The target was the molecular chaperone DnaK from Rhodobacterales, possibly just one domain of it: METKFAKYKKLIELQLENLTAEDALGQNAQKIVNLDQQSIGRLSRMDALQSQAMAHAQQRRRDTQKKLLKAALERLKDKEFGYCYDCGDQIDEARLLANPIVLKCMSCLI

The starting binder was an antibody Fv, numbered sequentially along each chain: VH: QVQLVQSGAEVKKPGASVKVSCKASGYTFIRYKINWVRQAPGQGLEWIGWINLNKDLPKYNEKFKGRVTMTRDTSISTAYMELSRLRSDDTAVYYCATDDDTPGPRIDYWGQGTLVTVSS VL: DIQMTQSPSSLSASVGDRVTITCKASQNVYIYLAWFQQKPGKAPKALIYSADDLYSGVPSRFSGSGSGTDFTLTISSLQPEDFATYYCQQYNSTPRTFGQGTKLEIK

Co-folded model of the target and the binder:
């Protein structure tokens, strides 16, 4: 059976790999929108600009998520992972498996 | 839009107590912590503590333990900070500020500040 | 307590200059570092959270970088409204602590 350290490390690394793969797809979508902008009419240009804005917002979201996951991995190495920022209690494993970047237990959240 | 409005300036003598209020609007009050931060004249910022408004659970900077009490009244969306046994070096502007937990605990919106002057 | 040390304590610069302010933590604060701007007589205004994420409405000329113990705030092309005092603040652990501030003055 995997240790808790190995389990969480695998989870975080897989999420980072998935975000890296999504970056490549997002960059292709941004390039496609730019080409549409150069070759099409005014109304289609407005749709293309909206699609580009959405792609940039998704890139920013992914960048923030990657940063938080890298910090979680570093905390895991330092044996500081999984403790509530507000009360200091261990965060439930189910919550950490669902989202390894969480910093607060459920009782301190809602 | 998020807004924090604090009570007015206070003049106190050494040994007295002061209670500063911070009324919130524009968001769900208990969703965020309220931080209290002070700034002495010409000096930097000093964190006093926070209160988790949902749990009514304060966390104090050890420097102020025993002299500070943080409370809230959810019916009027107001947080309070009371500092007792005042000294002249407690003269400062006292700020309340929200603590937005997304994507992590951080201070973002500030009240206008409340000047507390402690003089003999 | 985690001590936060800013450099420089003050600096003079001209409109259009690129300005860099550093902040060093006495312990690892990972990415849990914020930057604030404060003008005389006003409350601080949040600029950056999580080391390099801009708050909504903050001009793109502001940027942050760093992780661990060493952090940087950069203003790429200084504007007249940017003359203020800047503070870093760690929120990794309690007590939350601020740097001593960097006063940015017009040259």
């Amino acid at each position: 059976m995997e240790t808790k350290f190995a389990k969480y490390k695998k989870l975080i690394e897989l999420q980072l790999e998935n975000l890296t793969a999504e970056d490549a797809l997002g960059q292709n979508a941004q390039k496609i929108v730019n080409l549409d902008q150069q070759s099409i009419g005014r109304l289609s240009r407005m749709d293309a600009l909206q699609s580009q804005a959405m792609a940039h917002a998704q890139q920013r979201r992914r960048d923030t998520q990657k940063k938080l996951l890298k910090a979680a991995l570093e905390r895991l190495k330092d044996k500081e992972f999984g403790y509530c920022y507000d009360c200091g209690d261990q965060i439930d494993e189910a919550r950490l498996l669902a989202n390894p970047i969480v910093l607060k237990c459920m009782s301190c959240l809602i | 839009q998020v807004q924090l409005v604090q009570s007015g300036a206070e003049v106190k003598k050494p040994g007295a107590s002061v209670k500063v209020s911070c009324k919130a609007s524009g968001y769900t009050f208990i969703r965020y912590k309220i931080n209290w931060v002070r700034q002495a004249p010409g000096q930097g910022l000093e964190w006093i503590g926070w209160i988790n408004l949902n749990k009514d659970l304060p966390k104090y900077n050890e420097k102020f333990k025993g002299r500070v009490t943080m409370t809230r009244d959810t019916s009027i969306s107001t947080a309070y900070m009371e500092l007792s046994r005042l000294r002249s070096d407690d003269t400062a502007v006292y700020y309340c500020a929200t603590d937005d937990d997304t994507p992590g605990p951080r201070i973002d919106y500030w009240g206008q500040g409340t000047l507390v002057t402690v003089s003999s | 307590d985690i001590q936060m040390t800013q450099s420089p304590s003050s600096l003079s610069a001209s409109v259009g200059d690129r300005v860099t302010i550093t902040c060093k933590a006495s312990q690892n604060v990972y990415i849990y570092l914020a930057w604030f701007q404060q003008k005389p007589g006003k409350a601080p205004k949040a600029l950056i959270y999580s080391a390099d994420d801009l708050y909504s409405g903050v001009p793109s000329r502001f940027s942050g970088s760093g992780s661990g113990t060493d952090f940087t705030l950069t203003i790429s092309s200084l504007q007249p409204e940017d003359f203020a005092t800047y503070y870093c603040q760690q929120y990794n652990s309690t007590p939350r602590t601020f740097g001593q501030g960097t006063k940015l003055e017009i040259k």

The site combined a helical stretch of the target, from Thr64 to Asp78, with loop residues around Tyr85 and Asp86 and a segment from Ile101 to Ile110. The light chain mainly faced the helix, the heavy chain mainly faced the other two regions, and both met at target Tyr85. All structures and outcomes here were computed, and none was tested by experiment. Each design was compared with the parent sequence, meaning the best one up to that point.

The first design, light Asp52Phe/Ser93Trp, ranked far worse, with no reliable pose. In CDR-L2, Asp52 had formed a salt bridge with target Lys67, while Ser93 in CDR-L3 had only grazed target Tyr85. Lost charge pairing or added bulk could have been responsible.

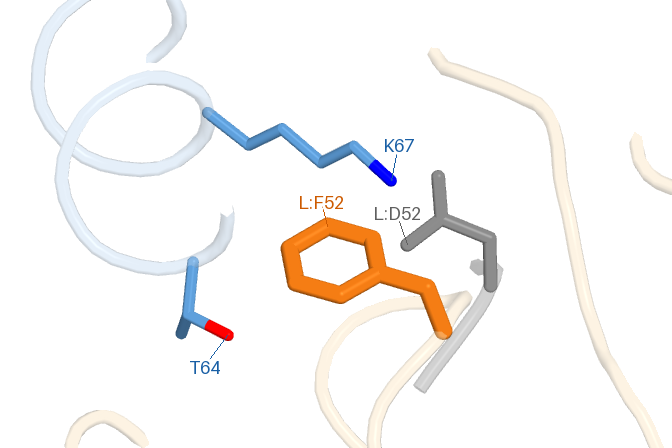
Light Asp52Phe is shown near target Thr64 and Lys67, with the old side chain gray, the new one orange and target residues blue. In every panel, a dashed line is a polar contact in that particular model; the text counts only contacts that most of the models share.

Heavy Asn52Ser/Pro105Thr was predicted to bind far more weakly and could not be placed with confidence. Asn52 in CDR-H2 had hydrogen-bonded to target Asp86, and Pro105 in CDR-H3 had rested against target Tyr85. Serine has a shorter reach and threonine lacks proline's rigidity, so either might have mattered.

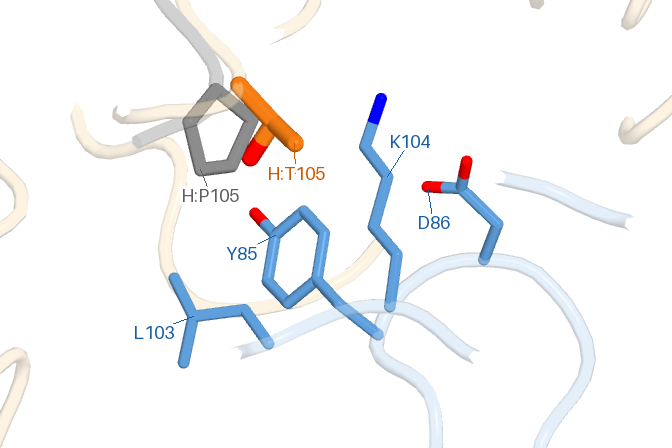
Heavy Pro105Thr is shown with target Tyr85, Asp86, Leu103 and Lys104.

Light Tyr30Arg improved predicted binding and became the parent sequence. The CDR-L1 tyrosine had lain against target Glu74, Arg75 and Asp78, hydrogen-bonding to the last. Arginine kept the packing on Glu74 and Arg75 and formed salt bridges with Asp78 and Glu80, so a long, positive side chain appeared to suit this acidic patch. Nearby, light Tyr32 replaced light Asn92 as a hydrogen-bond partner of target Arg75.

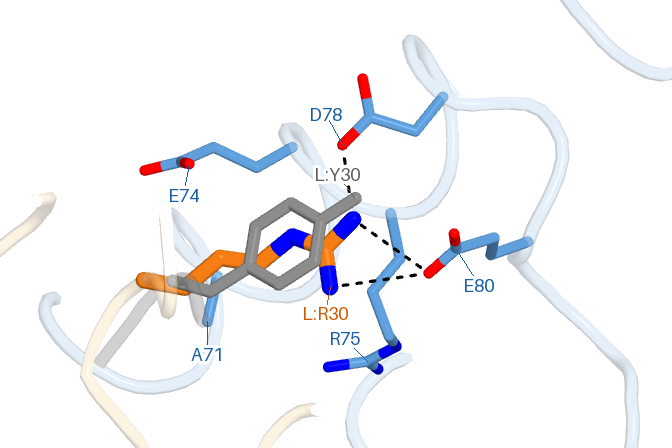
Light Tyr30Arg is shown with target Glu74, Arg75, Asp78 and Glu80.

With heavy Asn54Leu, predicted binding was essentially unchanged. This CDR-H2 asparagine had hydrogen-bonded to the target backbone at Ser107 and Ile110, whereas leucine packed against Cys108, Leu109 and Ile110. Nonpolar contact apparently offset the lost bonds, and the parent sequence stayed.

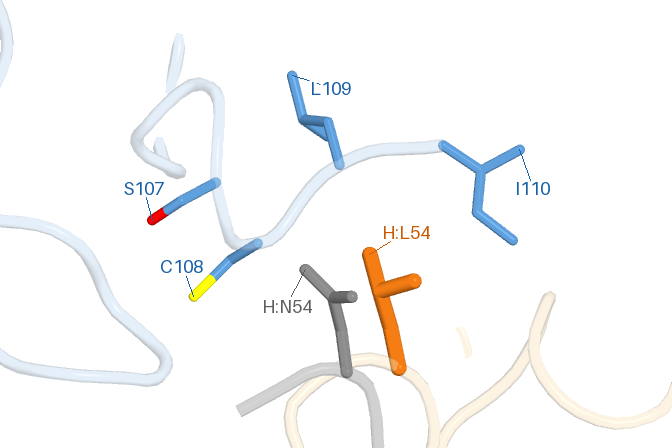
Heavy Asn54Leu is shown beside target Ser107 through Ile110.

The modelled interaction became much weaker with heavy Asp101Ala/light Asn92Lys, which gave no dependable pose. Asp101 in CDR-H3 had paired with target Lys104 and touched Leu109, while Asn92 in CDR-L3 had made only marginal contact with target Tyr85. Removing that salt bridge was a plausible cause, though the added lysine could also have hurt.

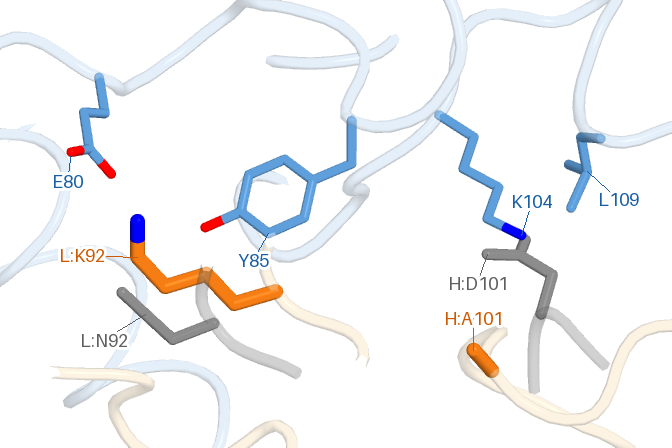
Heavy Asp101Ala and light Asn92Lys are shown with target Glu80, Tyr85, Lys104 and Leu109.

Heavy Asn52Trp/Lys55Thr ranked far worse, and its placement was uncertain. Tryptophan put a large ring where asparagine had bonded to target Asp86. Lys55, also in CDR-H2, had lain along target Cys87, Ser107 and Cys108, with a hydrogen bond to Ser107 and a salt bridge to Asp89. Threonine offered neither its length nor its charge.

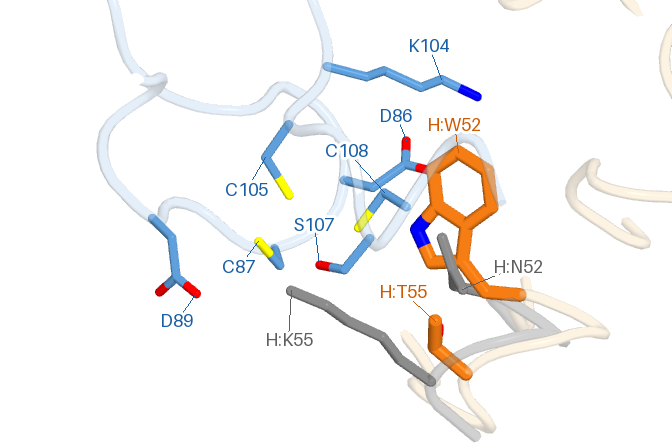
Heavy Asn52Trp/Lys55Thr is overlaid on the parent's pose near target Asp86, Cys87, Asp89, Ser107 and Cys108.

Predicted binding was reduced by heavy Ile30Thr/light Arg30Tyr. In CDR-H1, both isoleucine and threonine merely brushed target Ile110. The restored light tyrosine exchanged the salt bridges to target Asp78 and Glu80 for a hydrogen bond to Asp78, and heavy Asn52 lost its bond to target Asp86. This agreed with the earlier preference for arginine, although the heavy change was not tested alone.

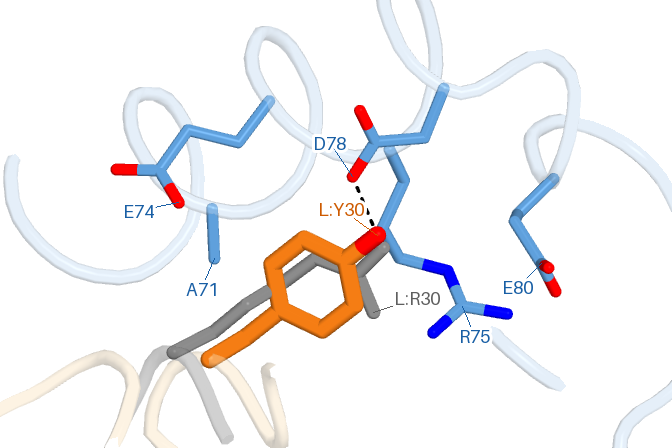
Light Arg30Tyr is shown with target Glu74, Arg75, Asp78 and Glu80.

Heavy Asn52Gly/light Arg30Lys was predicted to bind much more weakly, and no convincing pose emerged. Glycine removed the side chain that bonded to target Asp86. Lysine kept the charge facing target Asp78 and Glu80 but lacked arginine's broad guanidinium group. The two effects could not be separated.

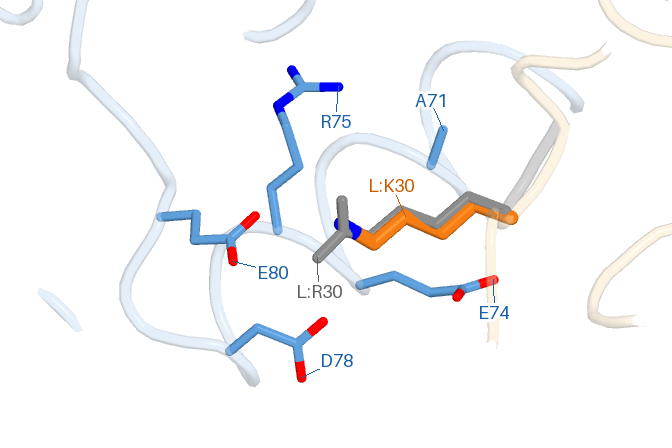
Light Arg30Lys is overlaid on the parent's pose near target Glu74, Asp78 and Glu80.

Heavy Lys55Glu made the modelled interaction far weaker, leaving no trustworthy pose. It reversed the charge of a side chain that had reached target Ser107 and Asp89, so repulsion from Asp89 may have added to the loss of the lysine's contacts.

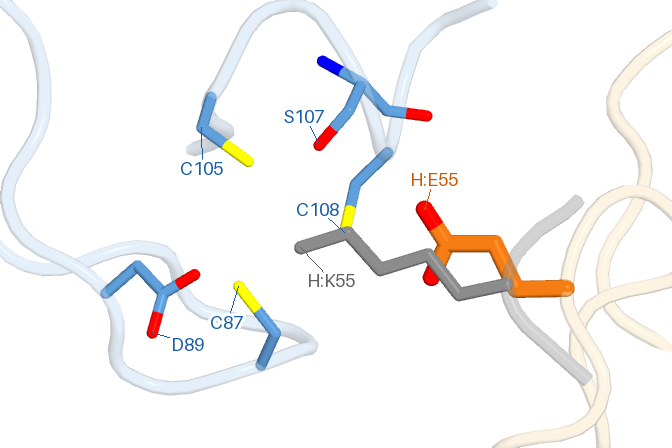
Heavy Lys55Glu is overlaid on the parent's pose near target Cys87, Asp89, Ser107 and Cys108.

Light Tyr91Phe ranked about level with the parent sequence and was not kept. This CDR-L3 residue hydrogen-bonded to target Tyr85 through its own backbone both before and after, which probably explained why the hydroxyl was dispensable.

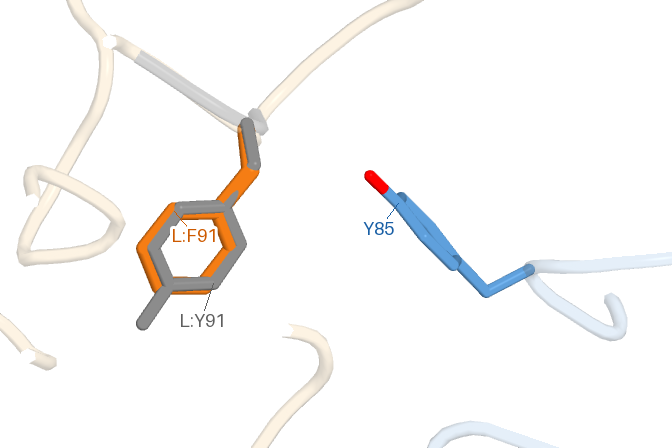
Light Tyr91Phe is shown beside target Tyr85.

Heavy Lys55Arg left predicted binding much as it was, and lysine stayed. Arginine still packed against target Ser107 and Cys108 but lacked the Ser107 hydrogen bond and Asp89 salt bridge, while heavy Asn52 gained a bond to the Cys108 backbone. That particular salt bridge therefore seemed optional.

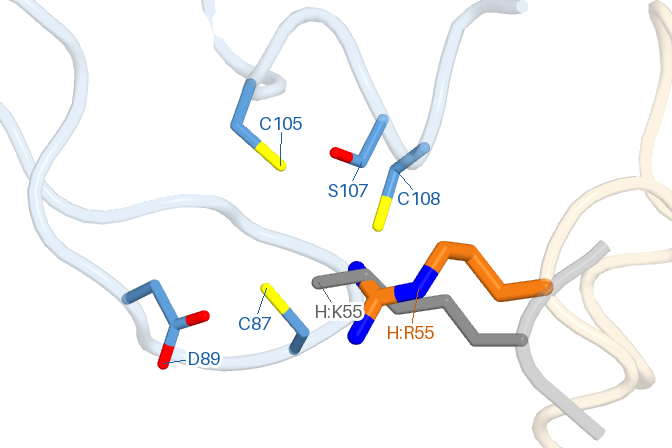
Heavy Lys55Arg is shown with target Cys87, Asp89, Ser107 and Cys108.

For heavy Lys55Leu, predicted binding was sharply reduced and the pose was unresolved. Leucine was uncharged and could not hydrogen-bond to target Ser107. Together with the glutamate and arginine results, this suggested that the position needed a long, positive side chain, and that nonpolar bulk was not enough.

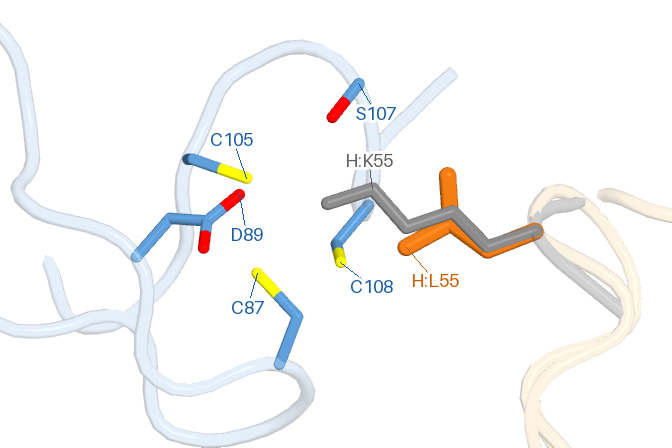
Heavy Lys55Leu is overlaid on the parent's pose near target Cys87, Asp89, Ser107 and Cys108.

Heavy Leu57Arg ranked worse. Both side chains at this CDR-H2 position packed against target Cys87, so the contacts did not explain the decline. Arginine gained no salt bridge despite the acidic residues nearby.

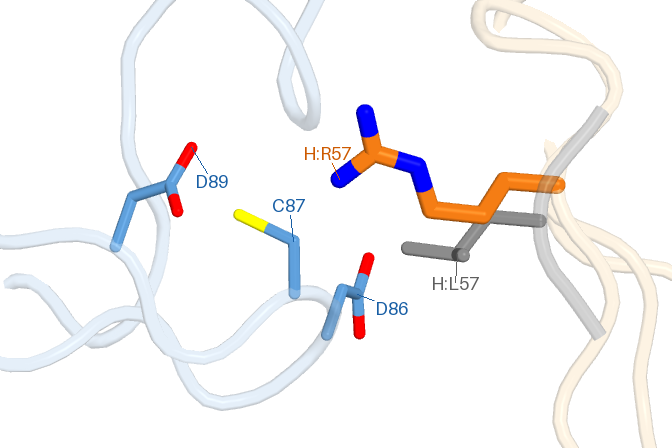
Heavy Leu57Arg is shown with target Asp86, Cys87 and Asp89.

Heavy Lys33Asn/Lys55Arg made no clear difference to predicted binding and was set aside. Lys33 in CDR-H1 had formed a salt bridge with target Asp86 but sat close to the like charge of target Lys104. Asparagine hydrogen-bonded to Asp86 without that repulsion, perhaps an even trade. Arg55 packed on target Ser107 and Cys108 as it had alone.

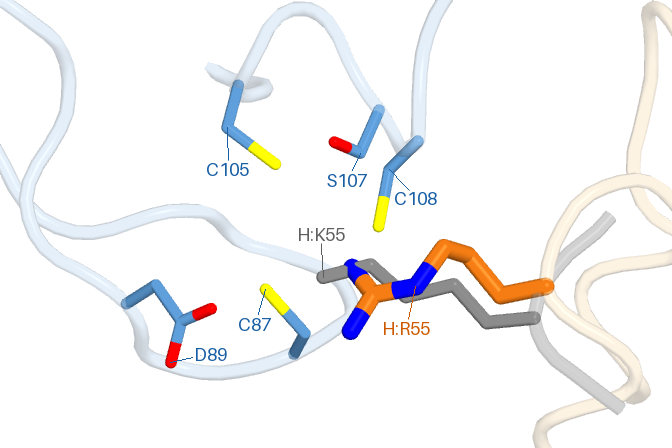
Heavy Lys55Arg is shown among target Cys87, Asp89, Ser107 and Cys108.

With heavy Arg31His, the modelled interaction held steady, and the parent sequence remained. In CDR-H1, arginine had skimmed target Cys108 and Leu109, and histidine skimmed Leu109 and Ile110. Such a peripheral position probably contributed little either way.

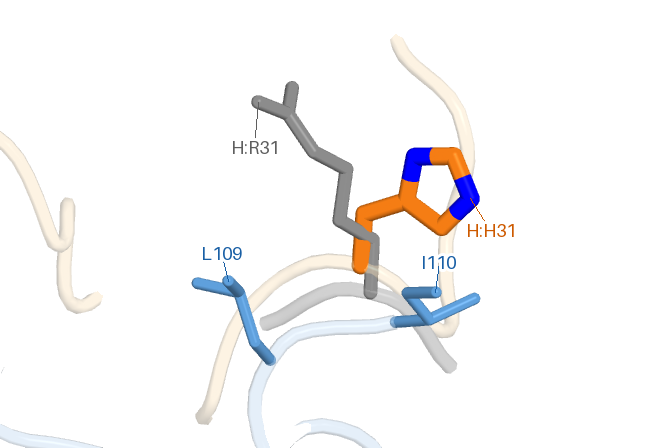
Heavy Arg31His is shown near target Leu109 and Ile110.

Heavy Thr102Pro/light Ile31Val was predicted to bind more tightly, and both changes were carried forward. Thr102 in CDR-H3 had made no lasting contact, whereas proline packed against target Tyr85 and Leu103, and neighbouring heavy Pro103 also reached Leu103. In CDR-L1, the smaller valine kept contact with target Lys67 but gave up Ala71, which light Arg30 now touched. Better nonpolar packing by CDR-H3 was a reasonable explanation, though neither change was isolated.

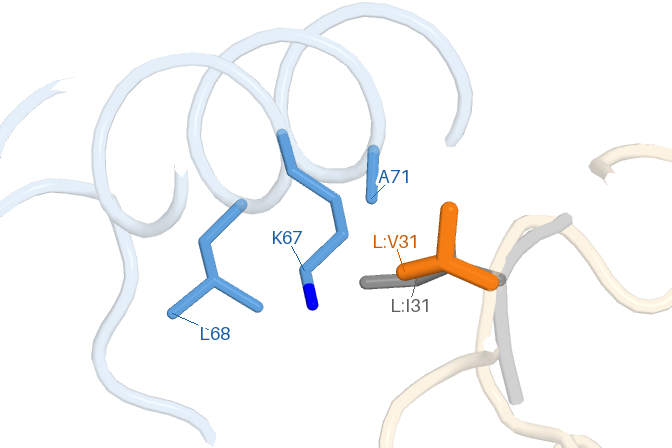
Light Ile31Val is shown with target Lys67, Leu68 and Ala71.

The modelled interaction grew stronger with heavy Lys33Asn/Pro103Ile, which became the parent sequence. Asn33 again replaced the salt bridge to target Asp86 with a hydrogen bond. In CDR-H3, isoleucine kept proline's contacts with target Leu68 and Leu103 and added Ile101, plausibly filling this hydrophobic patch more fully. Lys33Asn had brought no gain in its earlier pairing, which pointed toward the isoleucine without establishing it as the cause.

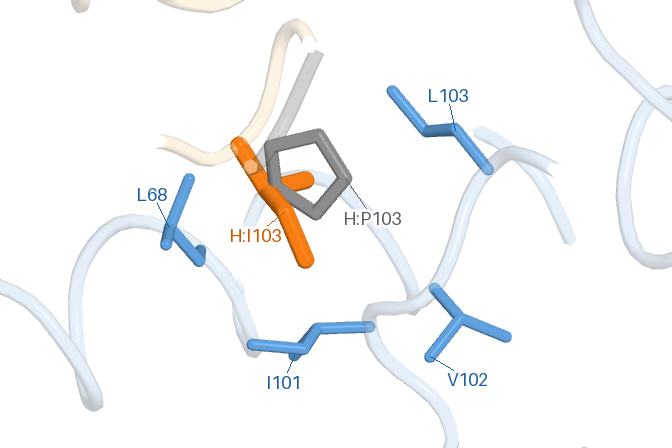
Heavy Pro103Ile is shown with target Leu68, Ile101, Val102 and Leu103.

Heavy Ile30Glu/light Tyr32Phe ranked about the same and was not adopted. Glutamate loosened the contact that isoleucine had made with target Ile110. In CDR-L1, phenylalanine lost the hydrogen bond to target Arg75 but kept Ala71 and Leu103 and added Leu68, while light Arg30 gained a salt bridge to target Glu74. Gains and losses may have cancelled.

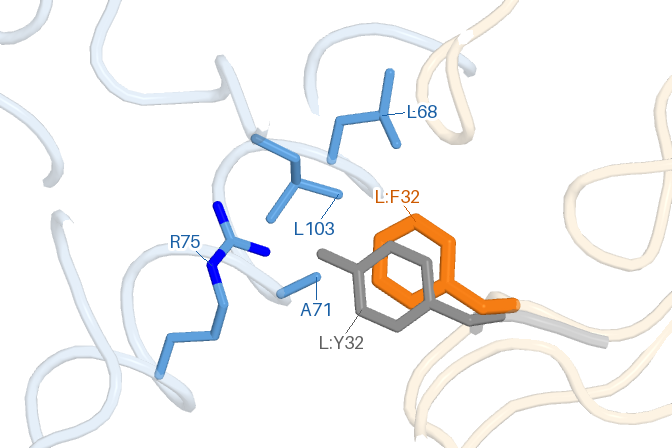
Light Tyr32Phe is shown with target Leu68, Ala71, Arg75 and Leu103.

The best design overall carried heavy Lys33Asn/Thr102Pro/Pro103Ile and light Tyr30Arg/Ile31Val. It ranked far better than the start and had a confidently predicted interface.

Its sequence was: VH: QVQLVQSGAEVKKPGASVKVSCKASGYTFIRYNINWVRQAPGQGLEWIGWINLNKDLPKYNEKFKGRVTMTRDTSISTAYMELSRLRSDDTAVYYCATDDDPIGPRIDYWGQGTLVTVSS VL: DIQMTQSPSSLSASVGDRVTITCKASQNVRVYLAWFQQKPGKAPKALIYSADDLYSGVPSRFSGSGSGTDFTLTISSLQPEDFATYYCQQYNSTPRTFGQGTKLEIK

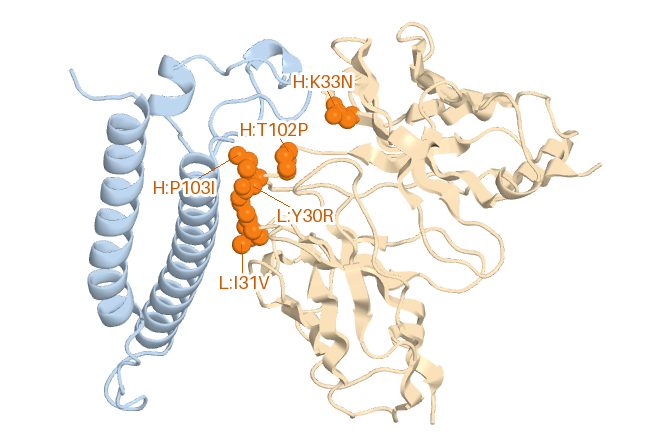
The whole final complex is shown with the target pale blue, the binder pale orange and side chains that differ from the start as orange spheres.

For this target, the predictions favored arginine at light 30, facing target Asp78 and Glu80, and a long, positive side chain at heavy 55, beside target Ser107 and Cys108. They also favored nonpolar residues in CDR-H3, with heavy Pro102 and Ile103 covering target Tyr85, Leu68, Ile101 and Leu103, although each arrived with a second change. Around these, the best model used heavy Asn33 and Asn52 to hydrogen-bond to target Asp86, and light Asp52 and Asp53 to pair with target Lys67. Heavy Trp50 and light Tyr91 and Arg96 held target Tyr85.

Heavy 30, 31 and 54 and light 32 and 91 tolerated the replacements tried. The predictions argued against glutamate or leucine at heavy 55 and arginine at heavy 57. They also suggested caution over replacing heavy Asn52, heavy Asp101 or light Asp52, since every design that did so ranked far worse, though always with another change that could have shared the blame.